# Editing a minibinder against an AMMECR1 domain-containing protein

The target was a bacterial AMMECR1 domain-containing protein.

Target sequence: MSFHFELTTVEKDYLQELARLSILQCFDANVILPKNVSERLKQPYGVFVTLKKQGQLRGCIGHIVGDRPITEAITQMAQSAAFQDPRFPPLTREEVAEIEVGISILSPLRPCIPDEIVPGRHGLLVRSGLHSGLLLPQVAVEYGWNRETFLSQTCRKAGMGADCWRKADVEIFCFEAVIF

Starting binder: EEVLVLVIRLDVPPDISEEEIEAILERTEALLEENAGESPEEFVPRYQSPDITFPVRSSDGEAELLTLADLRLREAEFDRETGILTFRFVRRRR

The predicted pose of the binder on its target:
């Protein structure tokens, strides 16, 4: 069944502002987080929070297990993206006004076979032992990849050979995302 | 000899400097220290990124009984062709 999770513009704006304010709250304990009035935002899906500064990646951390309301997950992942992404120094207070917040809400991951995968619709996670790699749905569209190339690139992301997705011991999962 | 417990893969620019790589390692080790009481199985699912790849689970049952405090860096490797920086952690000697 397709992932049917539609958000209004008001709900999307609320979540992006929630992320920004949760970061600011780490600098100023008097910041009050806006109250959620939507039952839809209490659903327990995986999320990623992406921070950009002047169009460039500044942090991106997510929680792929849907074990808490998305509002709670977003506040936590916003702070992780801002302060605990090891690729970047911790965000400064002055940078908070400069960041652009992107949010991805993920369907539950499900096992899939290569033939089921639709580039542009599905994101992928491939896994074998200590190797794991994940790509969001839009990546295949951005690069113009067909299904096999998308699978191969996800394998490379996991630190495995490009053909690994053909092997029986490699787990392949797919998911869909609402990205804004 | 030493059992590989946690692997962290990070997508970084291929032209990243050695100085920047050292800074990333330092911040990675600090992150593990901040979460020292957690097992890898608790930590990894909540710390995902399209540009940072962690194993979802350890390769053996012994790793399930460990916390991040038990780990030490065995090896850091950078593949400039792919832009993938890899840190490999093993159980700390007692």
């Amino acid at each position: 069944m397709s992932f049917h999770f539609e958000l209004t513009t008001v709900e999307k704006d609320y979540l992006q502002e929630l992320a920004r304010l949760s970061i600011l709250q780490c600098f100023d304990a008097n910041v009050i987080l806006p109250k959620n009035v939507s039952e839809r935002l209490k659903q327990p899906y995986g999320v990623f929070v992406t921070l950009k500064k002047q169009g460039q990646l500044r942090g991106c951390i997510g929680h792929i297990v849907g074990d808490r309301p998305i509002t709670e997950a977003i506040t936590q992942m916003a702070q992780s993206a801002a302060f605990q992404d090891p690729r970047f120094p911790p965000l400064t207070r002055e940078e908070v006004a400069e960041i652009e917040v992107g949010i991805s809400i993920l369907s539950p991951l499900r096992p899939c076979i290569p033939d089921e995968i639709v580039p542009g619709r599905h994101g992928l996670l491939v896994r074998s032992g200590l190797h794991s790699g994940l790509l969001l749905p839009q990546v295949a569209v951005e690069y113009g990849w067909n299904r096999e190339t998308f699978l191969s690139q996800t394998c490379r992301k996991a630190g495995m050979g490009a053909d690994c997705w053909r092997k029986a011991d490699v787990e392949i999962f797919c998911f869909e995302a609402v990205i804004f | 000899e030493e059992v590989l417990v946690l692997v962290i893969r990070l997508d970084v620019p291929p032209d990243i400097s050695e100085e920047e790589i050292e800074a990333i390692l330092e911040r990675t080790e600090a992150l593990l220290e901040e979460n020292a009481g957690e097992s890898p199985e608790e930590f990894v699912p909540r710390y995902q990124s399209p540009d940072i790849t962690f194993p979802v689970r350890s390769s053996d049952g012994e790793a399930e009984l460990l916390t991040l405090a038990d780990l030490r860096l065995r090896e850091a490797e950078f593949d400039r062709e792919t832009g993938i920086l890899t840190f490999r952690f093993v159980r700390r000697r007692r």

All structures and binding changes described here were predicted by computation, and none was confirmed by measurement.

## The binder's second helix and first strand

Round 1 introduced P45->E + R80->P, in the binder's second helix and a loop, and predicted affinity was higher. Position 45 kept its backbone hydrogen bond to target H63, while position 80 had no lasting target contact before or after. Binder Q48 gained packing against H63, so removing the helical proline may have let the neighboring loop settle, although neither edit was tested alone. Both were carried forward.

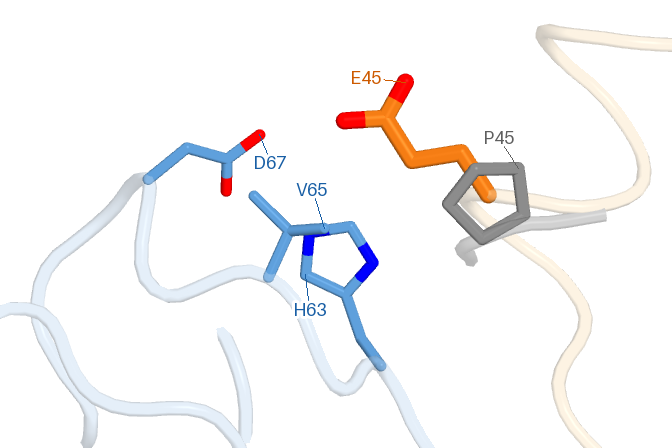
P45->E with target H63, V65 and D67, showing the old side chain in gray, the new one in orange and target residues in blue. Here and below, any dashes link polar atoms that lie close in one sampled model; the discussion ignores those that don't recur across predictions.

In round 2, L4->Y + V7->F + L10->Q, all on the first strand, gave a much poorer predicted binder than the best design so far. Binder L4 and V7 had packed against target L130, but the tyrosine only grazed it and the phenylalanine made no lasting contact. Q10 still lay against target R87, while binder R9 lost its hydrogen bond to target H131. The aromatic rings may have fitted this patch poorly, and the edits were dropped.

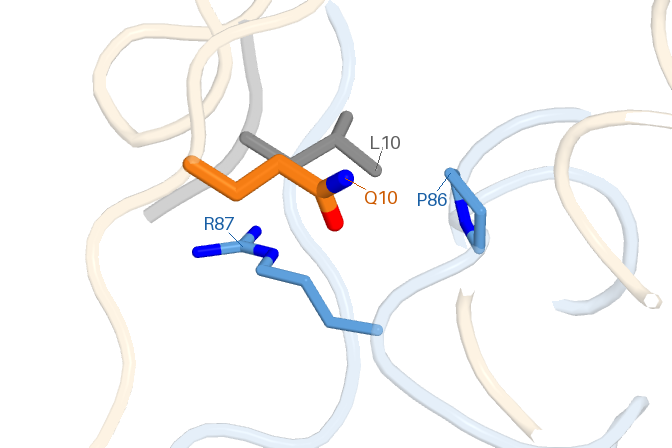
L10->Q beside target P86 and R87.

## Around target R87 and K157

Round 3 combined I24->V + T53->L + I84->Q, and predicted affinity was essentially unchanged. In the first helix, the shorter V24 kept target R87 but lost P86. On the second strand, L53 traded a faint contact with target S132 for packing on K157, and on the fourth, Q84 hydrogen-bonded to the backbone of target R156 and K157. These gains may have been offset as binder Q48 lost packing on target F48 and H63. Nothing was retained.

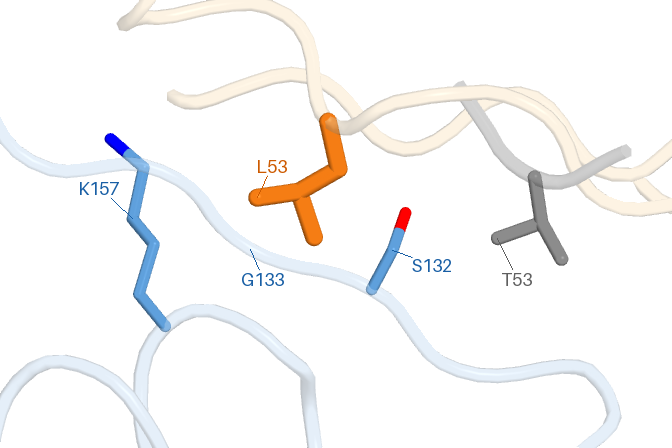
T53->L with target S132, G133 and K157, the old binder superimposed on the new pose.

With I24->V + D51->S, round 4 produced a comparable predicted binder. V24 again lost target P86. In the binder loop after the second helix, D51 had only brushed target K157, whereas the serine hydrogen-bonded to target R87. Binder Q48 gained a bond to the backbone of target I64 but lost F48. The added hydrogen bonds brought no net advantage, and neither edit was kept.

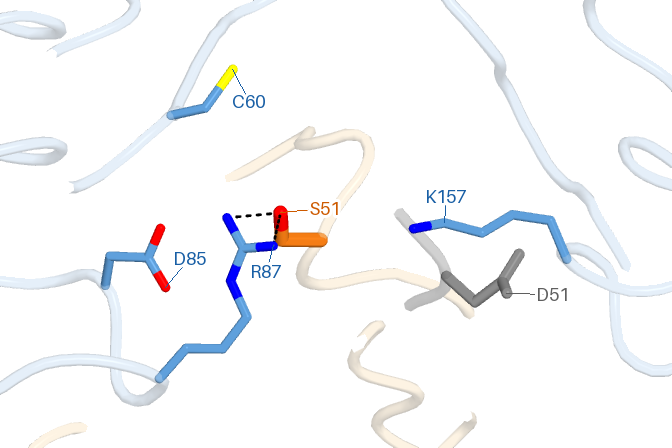
D51->S with target C60, D85, R87 and K157, the old binder superimposed on the new pose.

## Target L130 and H131

The edits of round 5, R9->H + Y47->I, were predicted to impair binding. On the first strand, R9 had hydrogen-bonded to target H131 and the backbone of L130, but the shorter histidine engaged target A158 instead. In the loop, Y47 had packed on target I61, which the isoleucine scarcely reached. Either loss could have outweighed new contacts, including a bond from binder R46 to target Q84. The pair was discarded.

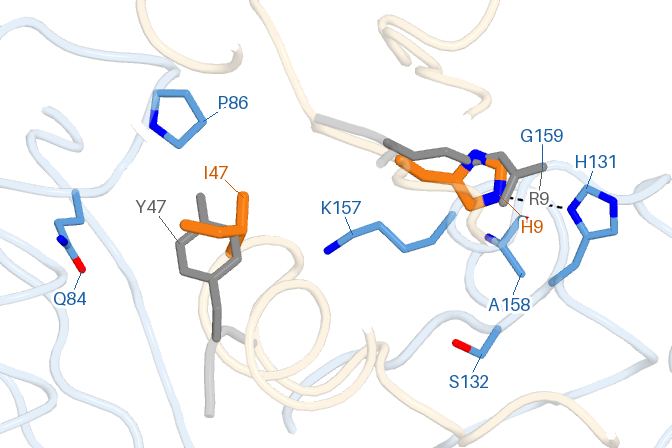
R9->H + Y47->I with target Q84, P86, H131, S132, K157, A158 and G159.

Round 6 tested V7->K alone, and predicted affinity was lower. The valine had packed against target L130, while the lysine merely skimmed H131. Binder L31 gained packing on target P86 without making up the difference. Position 7 thus appeared to suit a compact hydrophobic partner for the target leucine, consistent with round 2, and valine stayed.

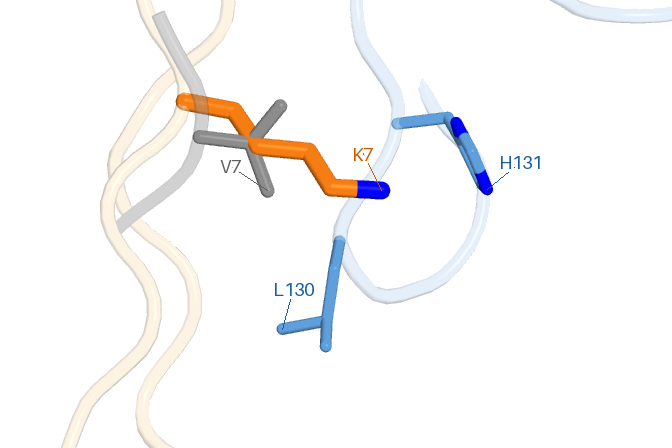
V7->K beside target L130 and H131.

## The binder's central loop and first helix

In round 7, V12->W + D51->N + T53->Q was predicted to destabilize the complex greatly. Loop position 12 lost its faint contact with target R87, and positions 51 and 53 remained marginal against target K157 and S132. These small changes explained little, although N51 removed a negative charge near a lysine. As in round 2, binder R9 lost its bond to target H131, suggesting an indirect disturbance. The edits were rejected.

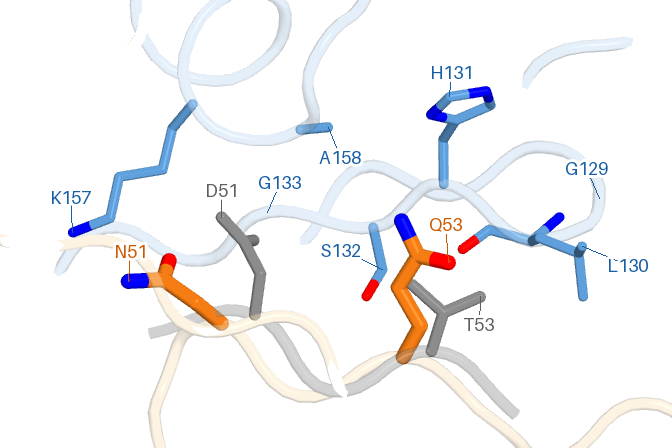
T53->Q + D51->N with target G129 to G133, K157 and A158.

Round 8 paired I24->L + I84->M, and predicted affinity was far lower. L24 kept target R87 and lost P86, but valine had done the same without a net penalty. M84 packed on target K157, and binder D51 gained a salt bridge to that lysine. Against these gains, binder Q48 lost target F48 and the bond from binder R9 to target H131 broke again, perhaps the more telling loss. Neither edit was kept.

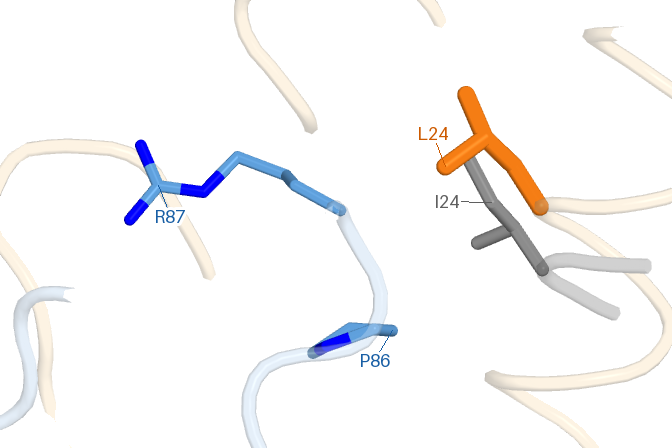
I24->L beside target P86 and R87.

For I24->V + Y47->F + D51->N in round 9, predicted binding stayed about level. F47 kept the packing on target I61 and added S80 and Q84. V24 packed only on target R87, and N51 lightly touched R87 and K157. Set beside the isoleucine of round 5, this suggested that the ring at position 47 mattered more than its hydroxyl. The round 1 design remained the best so far.

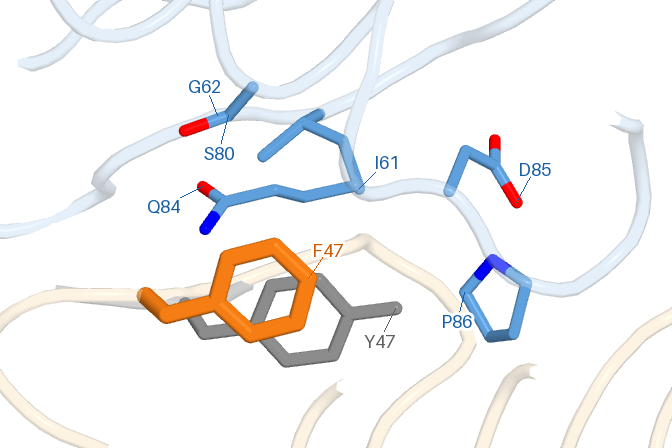
Y47->F with target I61, G62, S80, Q84, D85 and P86.

## The binder's second strand

Round 10 made the single edit P55->G, which was predicted to stabilize the complex. The proline had only grazed target L130, and the glycine was similarly marginal against G129 and L130. The clearer change came in the preceding loop, where binder D51 formed a salt bridge with target K157. Proline restricts the backbone and lacks an amide hydrogen, so its removal plausibly let the strand and loop seat better. G55 was carried forward.

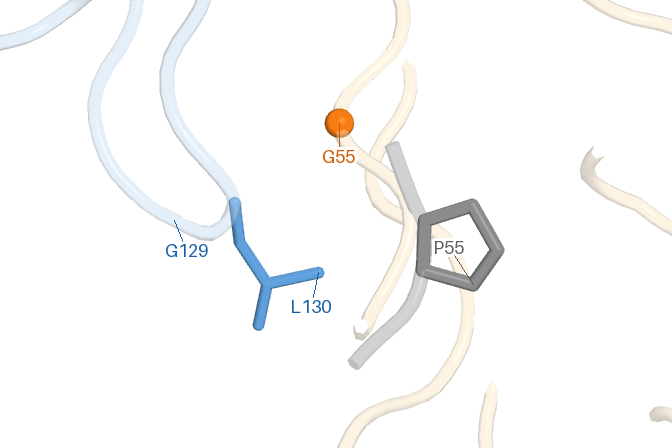
P55->G with target G129 and L130, the old binder superimposed on the new pose.

Round 11, R27->I + S49->L + G55->I, yielded a far poorer predicted binder. It could not be placed reliably on the target, so only the old contacts offered clues. From the first helix, R27 had hydrogen-bonded to the backbone of target P86 and F88 and packed on both and on P89. In the loop, S49 had bonded to the backbone of target C60 and packed on I61. Hydrocarbon side chains cannot supply such bonds, though no single edit could be blamed. All were dropped.

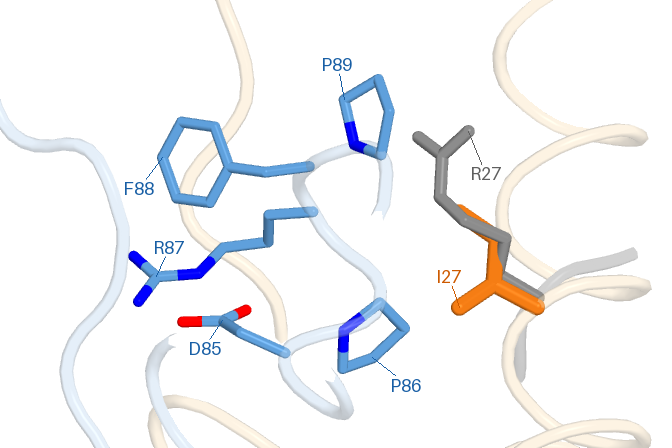
R27->I with target D85 to P89, the variant superimposed on the earlier design's pose.

## Near target H63 and the interface rim

In round 12, E45->R + A63->P + A76->E was predicted to improve binding. Binder R45 only brushed target G62 and H63, much as the glutamate had brushed H63. Binder positions 63, in a loop, and 76, on the third strand, had no lasting target contact in either form. Binder I84 gained packing on target K157, while L4 lost target L130. The contacts did not clearly explain the gain, but this became the best design so far.

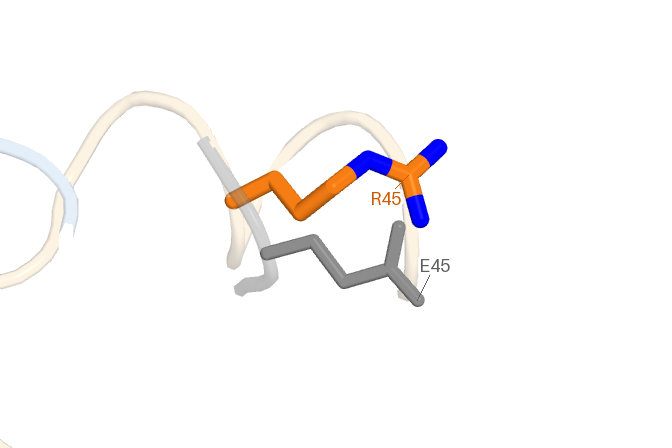
E45->R, with no target residue near enough to be drawn.

Round 13 applied R9->S + D11->L + R46->L, and predicted affinity was lower. Serine lost all of R9's contacts, including hydrogen bonds to target H131 and the backbone of L130 and A158. Further along the strand, leucine gave up D11's salt bridge to target K157. Helical position 46 was peripheral either way. The lost polar contacts were the likeliest cause, and the edits were discarded.

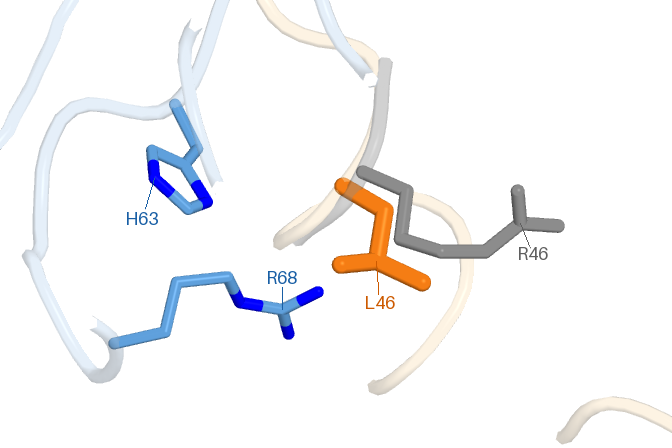
R46->L with target H63 and R68.

The pair E20->R + F54->V in round 14 was predicted to destabilize the complex. In the first helix, E20 had made no lasting contact, while R20 came close to target R87, possibly bringing repulsion between like charges. On the second strand, V54 lost a faint contact with target S132, and removing the ring may also have loosened the binder's own packing. Neither was retained.

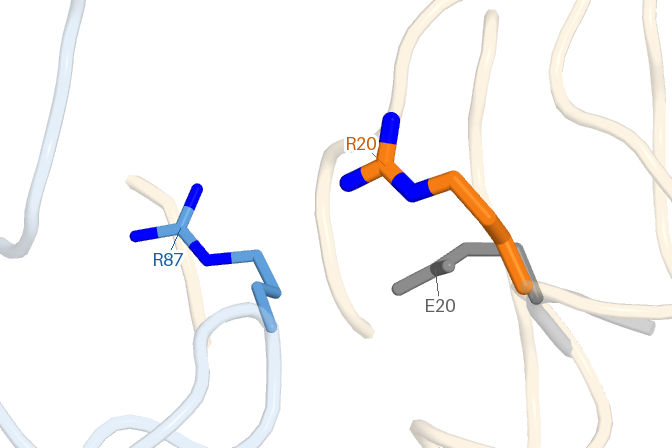
E20->R beside target R87.

Round 15 restored the starting prolines with R45->P + G55->P and gave a poorer predicted binder. Yet contacts increased: P45 made a backbone hydrogen bond to target H63, and P55 packed on target L130, H131 and S132. Together with rounds 1 and 10, this suggested that backbone restriction cost more than the contacts returned. R45 and G55 stayed.

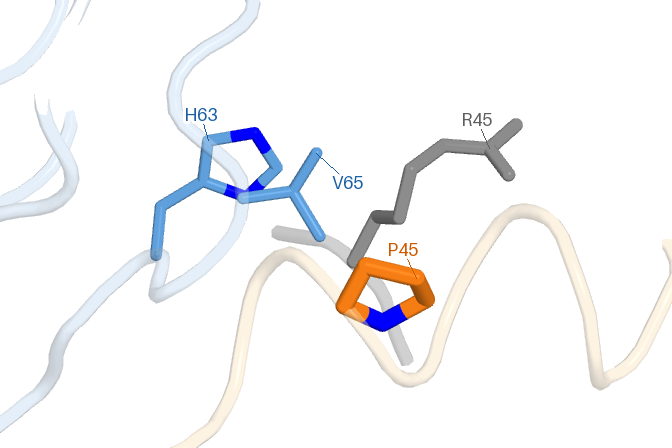
R45->P with target H63 and V65.

In round 16, V5->W left predicted affinity about the same. Despite its bulk, the tryptophan on the first strand only skimmed target L130, as the valine had. Binder L4 gained packing on L130 while binder R57 lost it, apparently an even exchange. The edit was not kept.

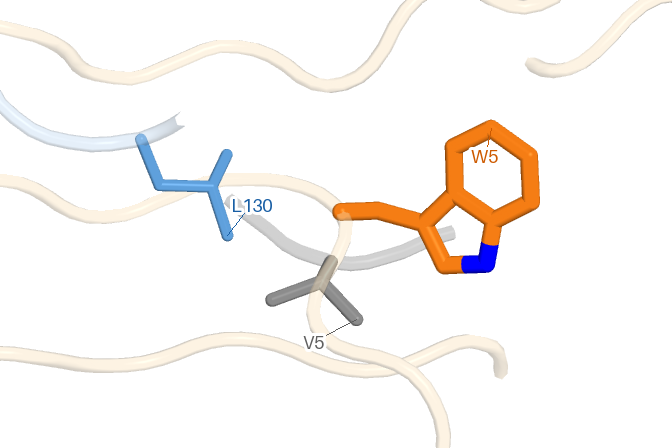
V5->W beside target L130.

## What the target favors

The best design overall came from round 12 and was a far better predicted binder than the start, with a confidently modelled interface. Its net edits were P45->R + P55->G + A63->P + A76->E + R80->P.

Final binder: EEVLVLVIRLDVPPDISEEEIEAILERTEALLEENAGESPEEFVRRYQSPDITFGVRSSDGEPELLTLADLRLREEEFDPETGILTFRFVRRRR

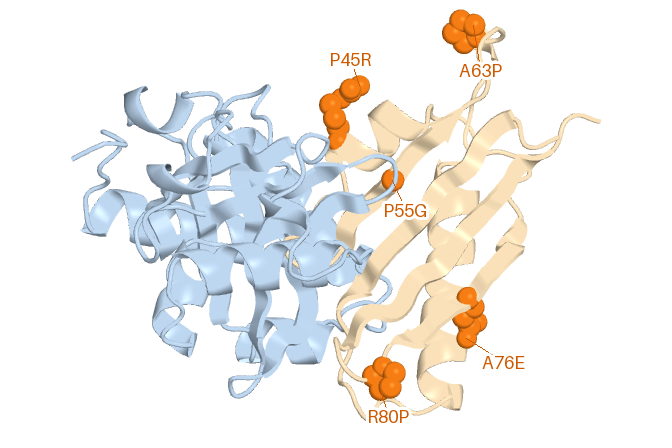
The final complex, with the target in pale blue, the binder in pale orange and side chains that differ from the start as orange spheres.

The predictions favored preserving the main contact residues and editing around them. In the binder's central loop, Q48 and S49 bonded to the target backbone at G62 and C60, P50 packed among target F48, L134 and L136, and an aromatic residue appeared to suit position 47. Long hydrogen-bond donors served on both flanks, with binder R9 reaching target H131 and binder R27 reaching the target backbone from P86 to F88. Acidic D11 and D51 paired with target K157, and D51 also with R87. Aliphatic side chains supplied packing, V7 against target L130 and L10, I24 and I52 against target R87.

The predictions disfavored lysine at binder position 7 and preferred glycine to proline at 55, both shown by single edits. Less certainly, since the edits came in groups, they argued against shortening R9, placing aromatics at 4 and 7, bringing positive charge near target R87, or replacing D11, R27 and S49 with hydrophobic residues.